# Shaping a minibinder against NAD(P)H-hydrate epimerase

The starting design is a helical minibinder of 94 residues that rests its first and fifth helices against NAD(P)H-hydrate epimerase from Rhabditida.

Target sequence: MLRMSSRKSPERSKGQVKYLSQNEAIAIDQELFTEYGFSVDQLMELAGLSCANAVVRLANKCDDILVISGPGNNGGDGLVCARHLKLFGYKPTVLYPKQSKSDLMSRLITQITKMEIPFIKEESIQNPSDIEKNFSFIVDAIFGFSFIPPLRPPFDRLIDIVARCKTRVLSIDIPSGWHVEDGPSAFSVAIKPYALISLTAPKMCAKHFDGTHFLGGRFVPNSLIDRYSLNLPEYPDFESIMVLSK

Starting binder: MEDFIKKLLNKLRKYIGMNMGMDDIFDKLFDELFPGIENFGDEFKKIFKKLYKAKEDDDDDEEYKKGVKELKKLKKKYPDKADYVSVFEMIFGN

This is the structural model for those sequences.
């Protein structure tokens, strides 16, 4: 019988995990590409896998899951998440209203289509009840750390609908529509997610989040952790996510 | 590069707070961020503003593809400034 030997890495710092400013989040992402040679495809695949594993911790295979993808890389994380969920035996449906024309996103759309993951159209979602009666879980993959207000159509309307739904929401990277540093706006209805998965490290807006908080994107080199003093907790064994302490 | 990103974000937030249109915002950003980079700054601004407009218009697939190719050529023409282009792509590509 093969013995599975699980050797814990030495623990990193026991201090507070760092919550990133928007400029730090952008700089770290650029450094992963330019100094460490990661591609967007590599990071997105790992991020989306983490997001799918977070959904697995929260949802059952009988749940109908709506993944709402925005036009940028956060939306791509959502598409990758949906693809992994399908492979895990879950039931994702994708809403992707402003489909990116980039080669990467076009290939993700091809994968989603070929794996028979349904797309729905924005027009089928007019009110919270349109989500609530068909879906028992929402993955918010609309905007991430590079988001700068104000919201533009159709995402202003969609985020308002999601914010008014009783359906549980997992937000990828940030709750969509929140200011990346300051959190939810006092001037509009905001998504209040059941859970949040921060990718790489939490952004400052996550200080306003109350709920189940995951960390994912298990790709950060130790030298980068040290350089930015991220104080990331140690991931359990070979898992792609961890739960952050309050 | 982090200092450049911070400068860019601060200026962008300021101009959005002043309720400027995006076309005017880009004019000010490029003039202020690339004042000592002759030709690159002008070339980048021209390509980027067209690409941004094409991205916002669902019906401009050919213009979008053209803009992506032009931006790729710009990075090759100015390899020492490719990181600045990449930062703009990240911020405005979402």
């Amino acid at each position: 019988m093969l013995r599975m030997s699980s050797r814990k890495s030495p623990e990193r710092s026991k201090g507070q995990v760092k919550y990133l400013s928007q400029n730090e989040a952008i700089a770290i992402d650029q450094e992963l590409f330019t100094e460490y040679g990661f591609s967007v495809d590599q990071l997105m695949e790992l991020a989306g896998l983490s997001c799918a594993n977070a959904v697995v911790r929260l949802a059952n295979k009988c749940d109908d899951i709506l993944v709402i993808s925005g036009p940028g890389n956060n939306g791509g994380d959502g598409l990758v998440c949906a693809r992994h969920l399908k492979l895990f035996g879950y039931k994702p449906t994708v809403l992707y209203p402003k489909q990116s024309k980039s080669d990467l996103m076009s290939r993700l759309i091809t994968q989603i289509t070929k794996m028979e993951i349904p797309f729905i159209k924005e027009e089928s979602i007019q009110n919270p009840s349109d989500i609530e009666k068909n879906f028992s879980f929402i993955v918010d993959a609309i905007f991430g750390f590079s988001f700068i207000p104000p919201l533009r159509p159709p995402f202003d309307r969609l985020i308002d609908i999601v914010a008014r739904c009783k359906t549980r929401v997992l937000s990828i990277d940030i709750p969509s529509g929140w200011h990346v540093e300051d959190g939810p706006s006092a001037f509009s209805v905001a998504i209040k997610p059941y859970a949040l998965i921060s990718l790489t490290a939490p952004k400052m807006c996550a200080k306003h989040f109350d709920g189940t908080h995951f960390l994912g994107g298990r790709f950060v080199p130790n030298s980068l952790i040290d350089r930015y003093s991220l104080n990331l907790p140690e991931y359990p064994d070979f898992e792609s996510i961890m739960v952050l302490s309050k | 590069m982090e200092d450049f990103i911070k400068k860019l974000l601060n200026k962008l937030r300021k101009y959005i707070g002043m309720n400027m249109g995006m076309d005017d915002i880009f004019d000010k950003l490029f003039d202020e961020l690339f004042p000592g980079i002759e030709n690159f700054g002008d070339e980048f601004k021209k390509i980027f503003k067209k690409l941004y407009k094409a991205k916002e218009d669902d019906d401009d697939d050919e213009e979008y593809k053209k803009g992506v190719k032009e931006l790729k050529k710009l990075k090759k023409k100015y390899p020492d400034k490719a990181d600045y282009v990449s930062v703009f792509e990240m911020i405005f590509g979402n």

Binder I5 and L9 (helix 1) and V87, M90 and I91 (helix 5) cover a helical stretch of the target from Q22 to Q30, converging on its I26. Binder L12 meets target I148, while binder D57, D61 and Y64 gather around target K101. Every structure and binding outcome here comes from prediction, not experiment.

Each variant is made from the parent, the best design so far, and compared with it. Replacements are always in the binder.

## 1. I5K, R13L, K69D and M90V

Are I5K, R13L, K69D and M90V together a good idea for binding? A bad one: predicted binding drops sharply.

The variant has no reliable pose. In the parent, I5 and M90 both lie against target I26, R13 bonds to target Q22 and E181, and K69 makes no lasting contact. A charge at position 5 may disrupt the packing, but no single replacement can be blamed.

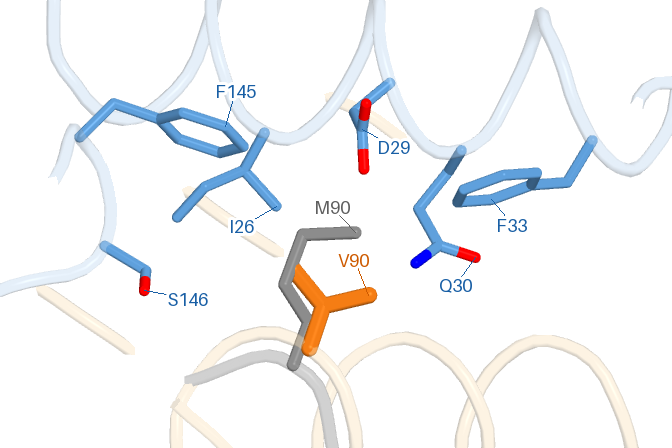
M90V laid onto the parent's pose, with the old side chain gray, the new one orange, and target I26, D29, Q30, F33, F145 and S146 blue. Dashes in these pictures mark polar contacts in a single prediction; some don't hold up in repeat predictions, and the text doesn't count them.

## 2. D83S

Could D83S cost the binder some of its grip? No, the predicted grip tightens, and this variant becomes the parent.

Aspartate and serine alike only graze target Q30 and T34 from helix 5, so the contacts do not explain the gain. A small, neutral side chain may simply sit more easily at this edge.

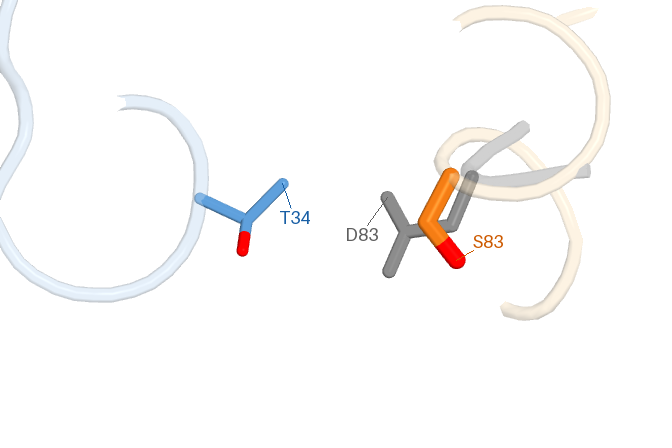
D83S beside target T34.

## 3. L9G

Would the L9G variant outcompete the parent for the target? No, it is predicted to lose by a wide margin.

Binder L9 fits against target Q22, N23 and I26, and with glycine no convincing complex forms. Glycine removes that packing surface and also tends to destabilize helices, so both effects may contribute.

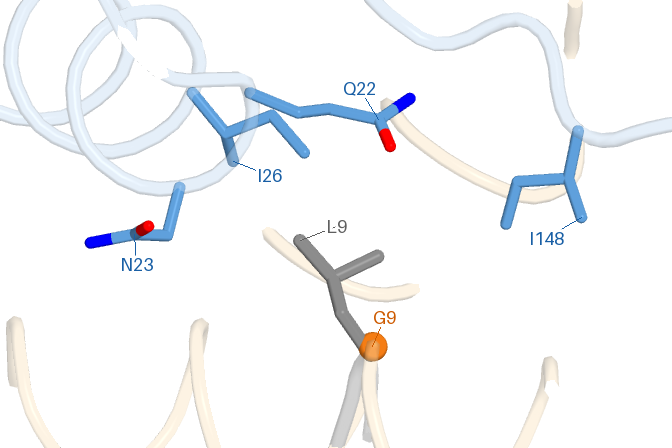
L9G laid onto the parent's pose, near target Q22, N23, I26 and I148.

## 4. D59Y

Is D59Y a good idea or a bad one for binding? Neither, really. Predicted binding holds steady, and the parent stays.

The loop aspartate only brushes target K101, whereas tyrosine rests against target S100 and K101. However, the backbone hydrogen bond between binder D57 and target K101 disappears, which may cancel the benefit.

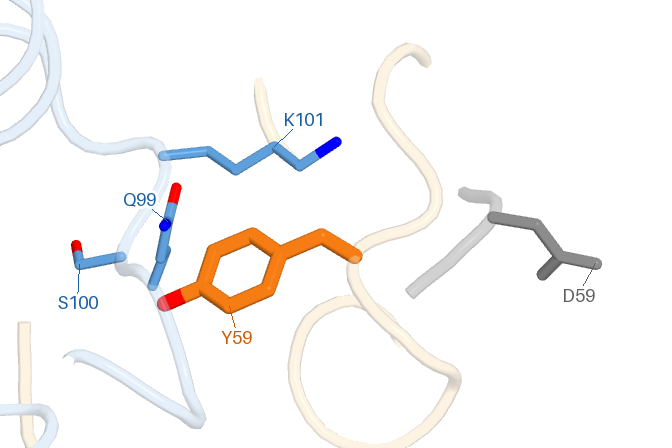
D59Y near target Q99, S100 and K101, with the parent laid onto the variant's pose.

## 5. L9K

Could L9K weaken the binder's hold? Yes, the modelled hold loosens greatly.

Leucine's contacts with target Q22, N23 and I26 give way to an uncertain pose. Lysine is long and favors helices, yet fares as poorly as glycine. This suggests that the site needs nonpolar bulk, since a charged group is costly to shield from water.

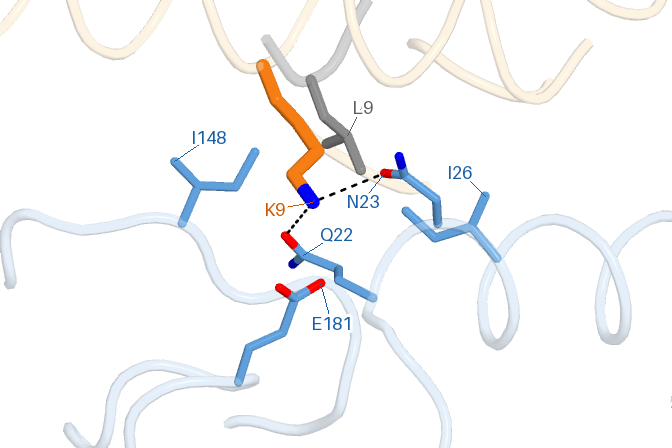
L9K with target Q22, N23, I26, I148 and E181.

## 6. E2T, I5F, D57Y and S86E

Would a variant with E2T, I5F, D57Y and S86E beat the parent to the target? No, it is expected to fall far behind.

In the parent, E2 hydrogen-bonds to target N23, I5 sits against target N23, I26 and A27, D57 bonds to target K101, and S86 skims target Q30. The variant cannot be placed reliably. Phenylalanine may crowd position 5, though any of the four replacements could contribute.

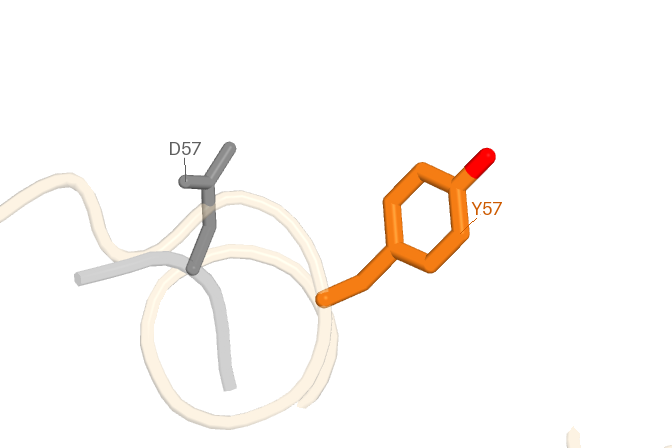
D57Y laid onto the parent's pose, with no target residue close enough to draw.

## 7. I5S

What about I5S: good idea or bad? Bad, as computed binding falls steeply.

Isoleucine covers target N23, I26 and A27, and the serine variant finds no dependable pose. This replacement stands alone, so it shows that position 5 matters. Serine is probably too small and polar to cover that largely nonpolar patch.

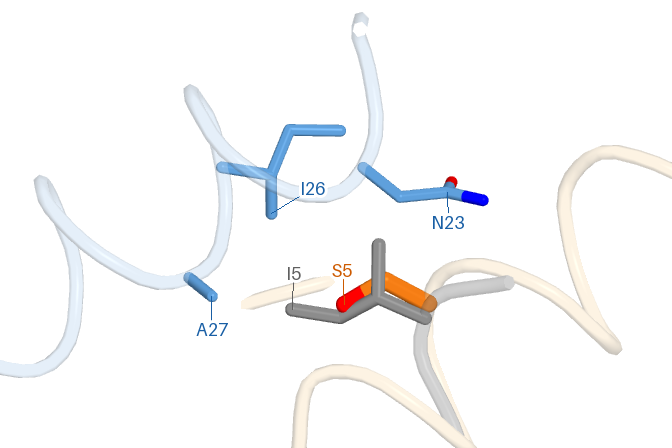
I5S with target N23, I26 and A27.

## 8. M90I

Could M90I loosen the binder's grip? No, the predicted grip becomes much tighter, and I90 is carried forward.

Isoleucine keeps methionine's contacts with target I26, D29, Q30 and F145 and adds target F33. Its stiffer, branched side chain may fit this partly aromatic site more snugly. Elsewhere, binder S83 settles against target Q30, while binder E2 loses its hydrogen bond to target N23 and its contact with target A27.

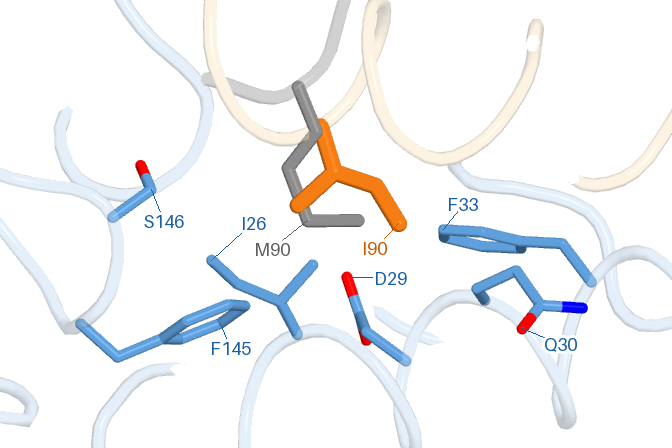
M90I among target I26, D29, Q30, F33, F145 and S146.

## 9. N94Q

Would the N94Q variant outcompete the parent? Plausibly not. They look evenly matched in prediction, so N94 stays.

In this parent, the binder's last residue just grazes target N73. The longer glutamine brushes target P71, G72 and S102 instead, apparently trading one marginal contact for others.

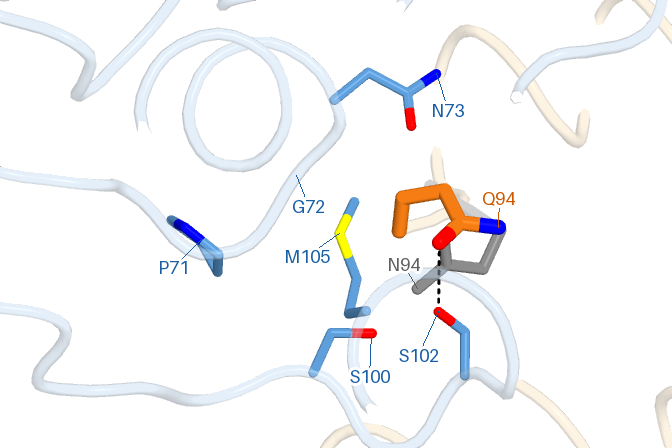
N94Q near target P71, G72, N73, S100, S102 and M105.

## 10. I5K, D23G, A82S and S83D

Is combining I5K, D23G, A82S and S83D a good idea? No, predicted affinity plunges.

No trustworthy pose emerges. Lysine again replaces the isoleucine that covers target N23, I26 and A27, and S83D undoes an earlier gain at a position now resting on target Q30. Both are plausible causes, though neither is isolated here. Binder D23 has no steady target partner, and binder A82 only skims target T34.

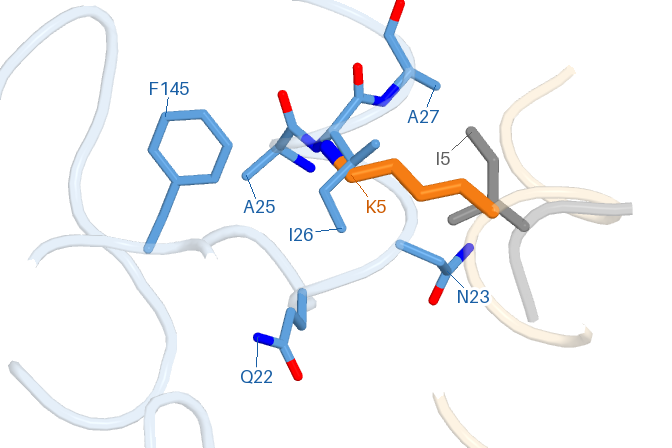
I5K laid onto the parent's pose, near target Q22, N23, A25, I26, A27 and F145.

## 11. M1H

Could M1H cost the binder some grip? Yes, the computed grip loosens a great deal.

Both methionine and histidine make only glancing contact with target Q30. Binder E2 regains its hydrogen bond to target N23, while binder S83 loses its packing against target Q30. These small shifts do not explain so large a loss.

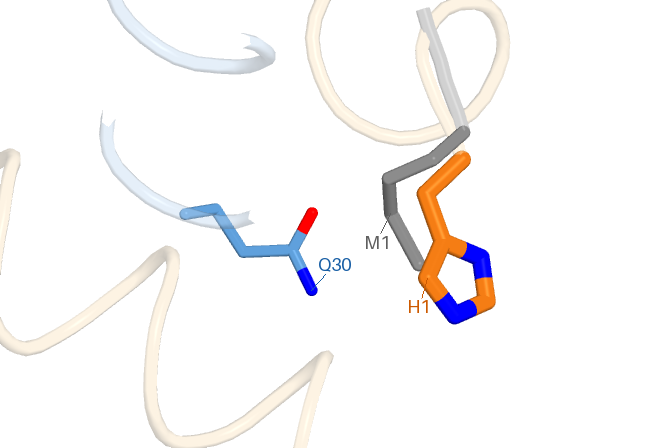
M1H beside target Q30.

## 12. E2L, R13Y, I16L and S86V

Would a variant with E2L, R13Y, I16L and S86V win the target from the parent? Yes, it is predicted to, and all four are carried forward.

E2L removes a negative charge near target E24. The leucine keeps the contact with target Y228, adds target N23, E24 and A27, and gains a backbone hydrogen bond to N23. Binder Y13 preserves arginine's hydrogen bond to target Q22 and also leans on target I148 and P149.

Faint contacts become firm ones for binder L16, against target I148, and binder V86, against target Q30, F33 and T34. Binder N94 also settles on target G72. Broader nonpolar coverage and less repulsion probably help, but the credit belongs to the set.

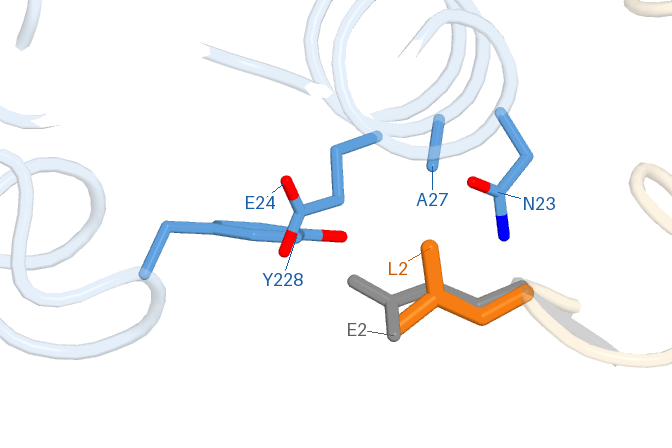
E2L with target N23, E24, A27 and Y228.

## 13. L16A

Is L16A good or bad for binding? Neither: modelled binding is about the same, and the parent keeps L16.

Alanine gives up leucine's contact with target I148 and merely brushes target P149 and P150, while binder N94 slips off target G72. Packing at position 16 seems dispensable, perhaps because binder L12 and Y13 already cover target I148.

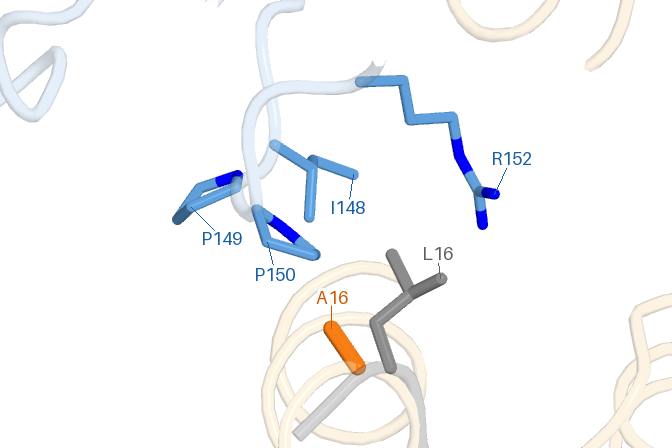
L16A near target I148, P149, P150 and R152.

## 14. I90A

Could I90A weaken the hold on the target? Yes, the predicted hold loosens, so I90 stays.

Alanine loses the packing against target I26, D29, Q30, F33 and F145, and binder L16 loses its contact with target I148. A new backbone hydrogen bond between A90 and target S146 apparently cannot make up for the vacated space.

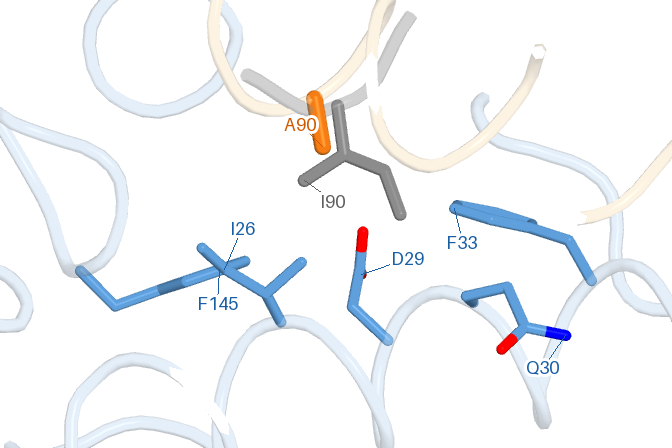
I90A among target I26, D29, Q30, F33 and F145.

## 15. I5L, L12Y, D57N and N94M

Would a variant with I5L, L12Y, D57N and N94M outcompete the parent? No, it is predicted to lose heavily.

In the parent, I5 meets target N23, I26 and A27, L12 meets target I148, D57 bonds to target K101, and N94 touches target G72 and bonds to target S146. The variant has no settled pose. Even leucine may be the wrong shape for position 5, but the other replacements could equally be responsible.

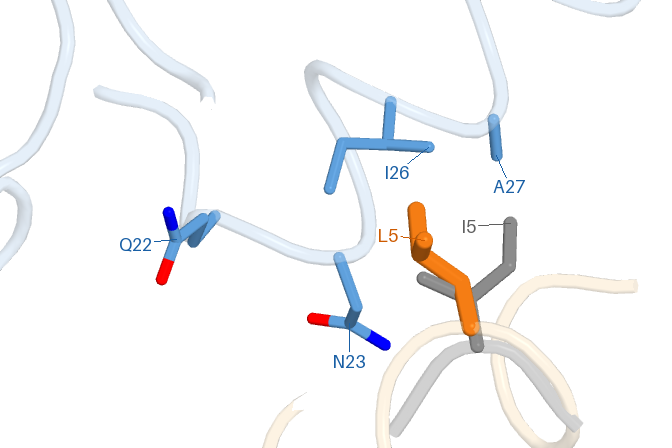
I5L laid onto the parent's pose, near target Q22, N23, I26 and A27.

## What does this target want from a binder?

The best design is variant 12, which carries E2L, R13Y, I16L, D83S, S86V and M90I and is predicted to bind far better than the start.

Final binder: MLDFIKKLLNKLYKYLGMNMGMDDIFDKLFDELFPGIENFGDEFKKIFKKLYKAKEDDDDDEEYKKGVKELKKLKKKYPDKASYVVVFEIIFGN

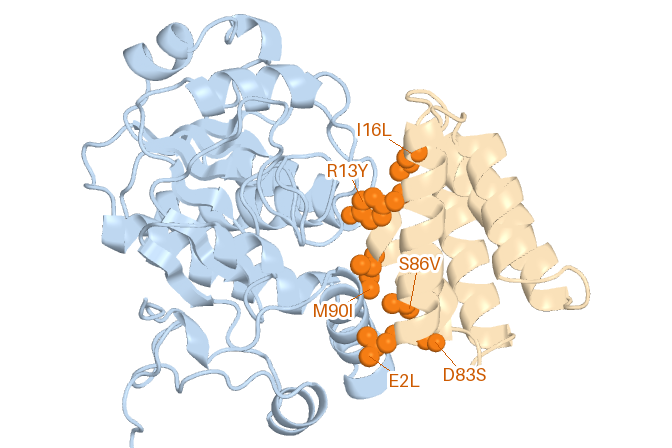
The final complex, with the target pale blue, the binder pale orange, and side chains that differ from the start as orange spheres.

The predictions favor a nonpolar core around target I26, built from isoleucine at binder position 5, leucine at 9 and isoleucine at 90, the last also reaching target F33 and F145. At the edge, they prefer serine to aspartate at binder position 83. Binder L2, Y13, L16 and V86 are favored as a group, although alanine does about as well at 16. Hydrogen bonds and a salt bridge from binder D61 hold target K101 in the final model, and extra packing there brings no net gain.

The predictions argue against serine at binder position 5, glycine or lysine at 9, alanine at 90 and, for unclear reasons, histidine at 1. Every variant that alters I5 fares far worse, usually alongside other replacements, so keeping that isoleucine is the safest reading.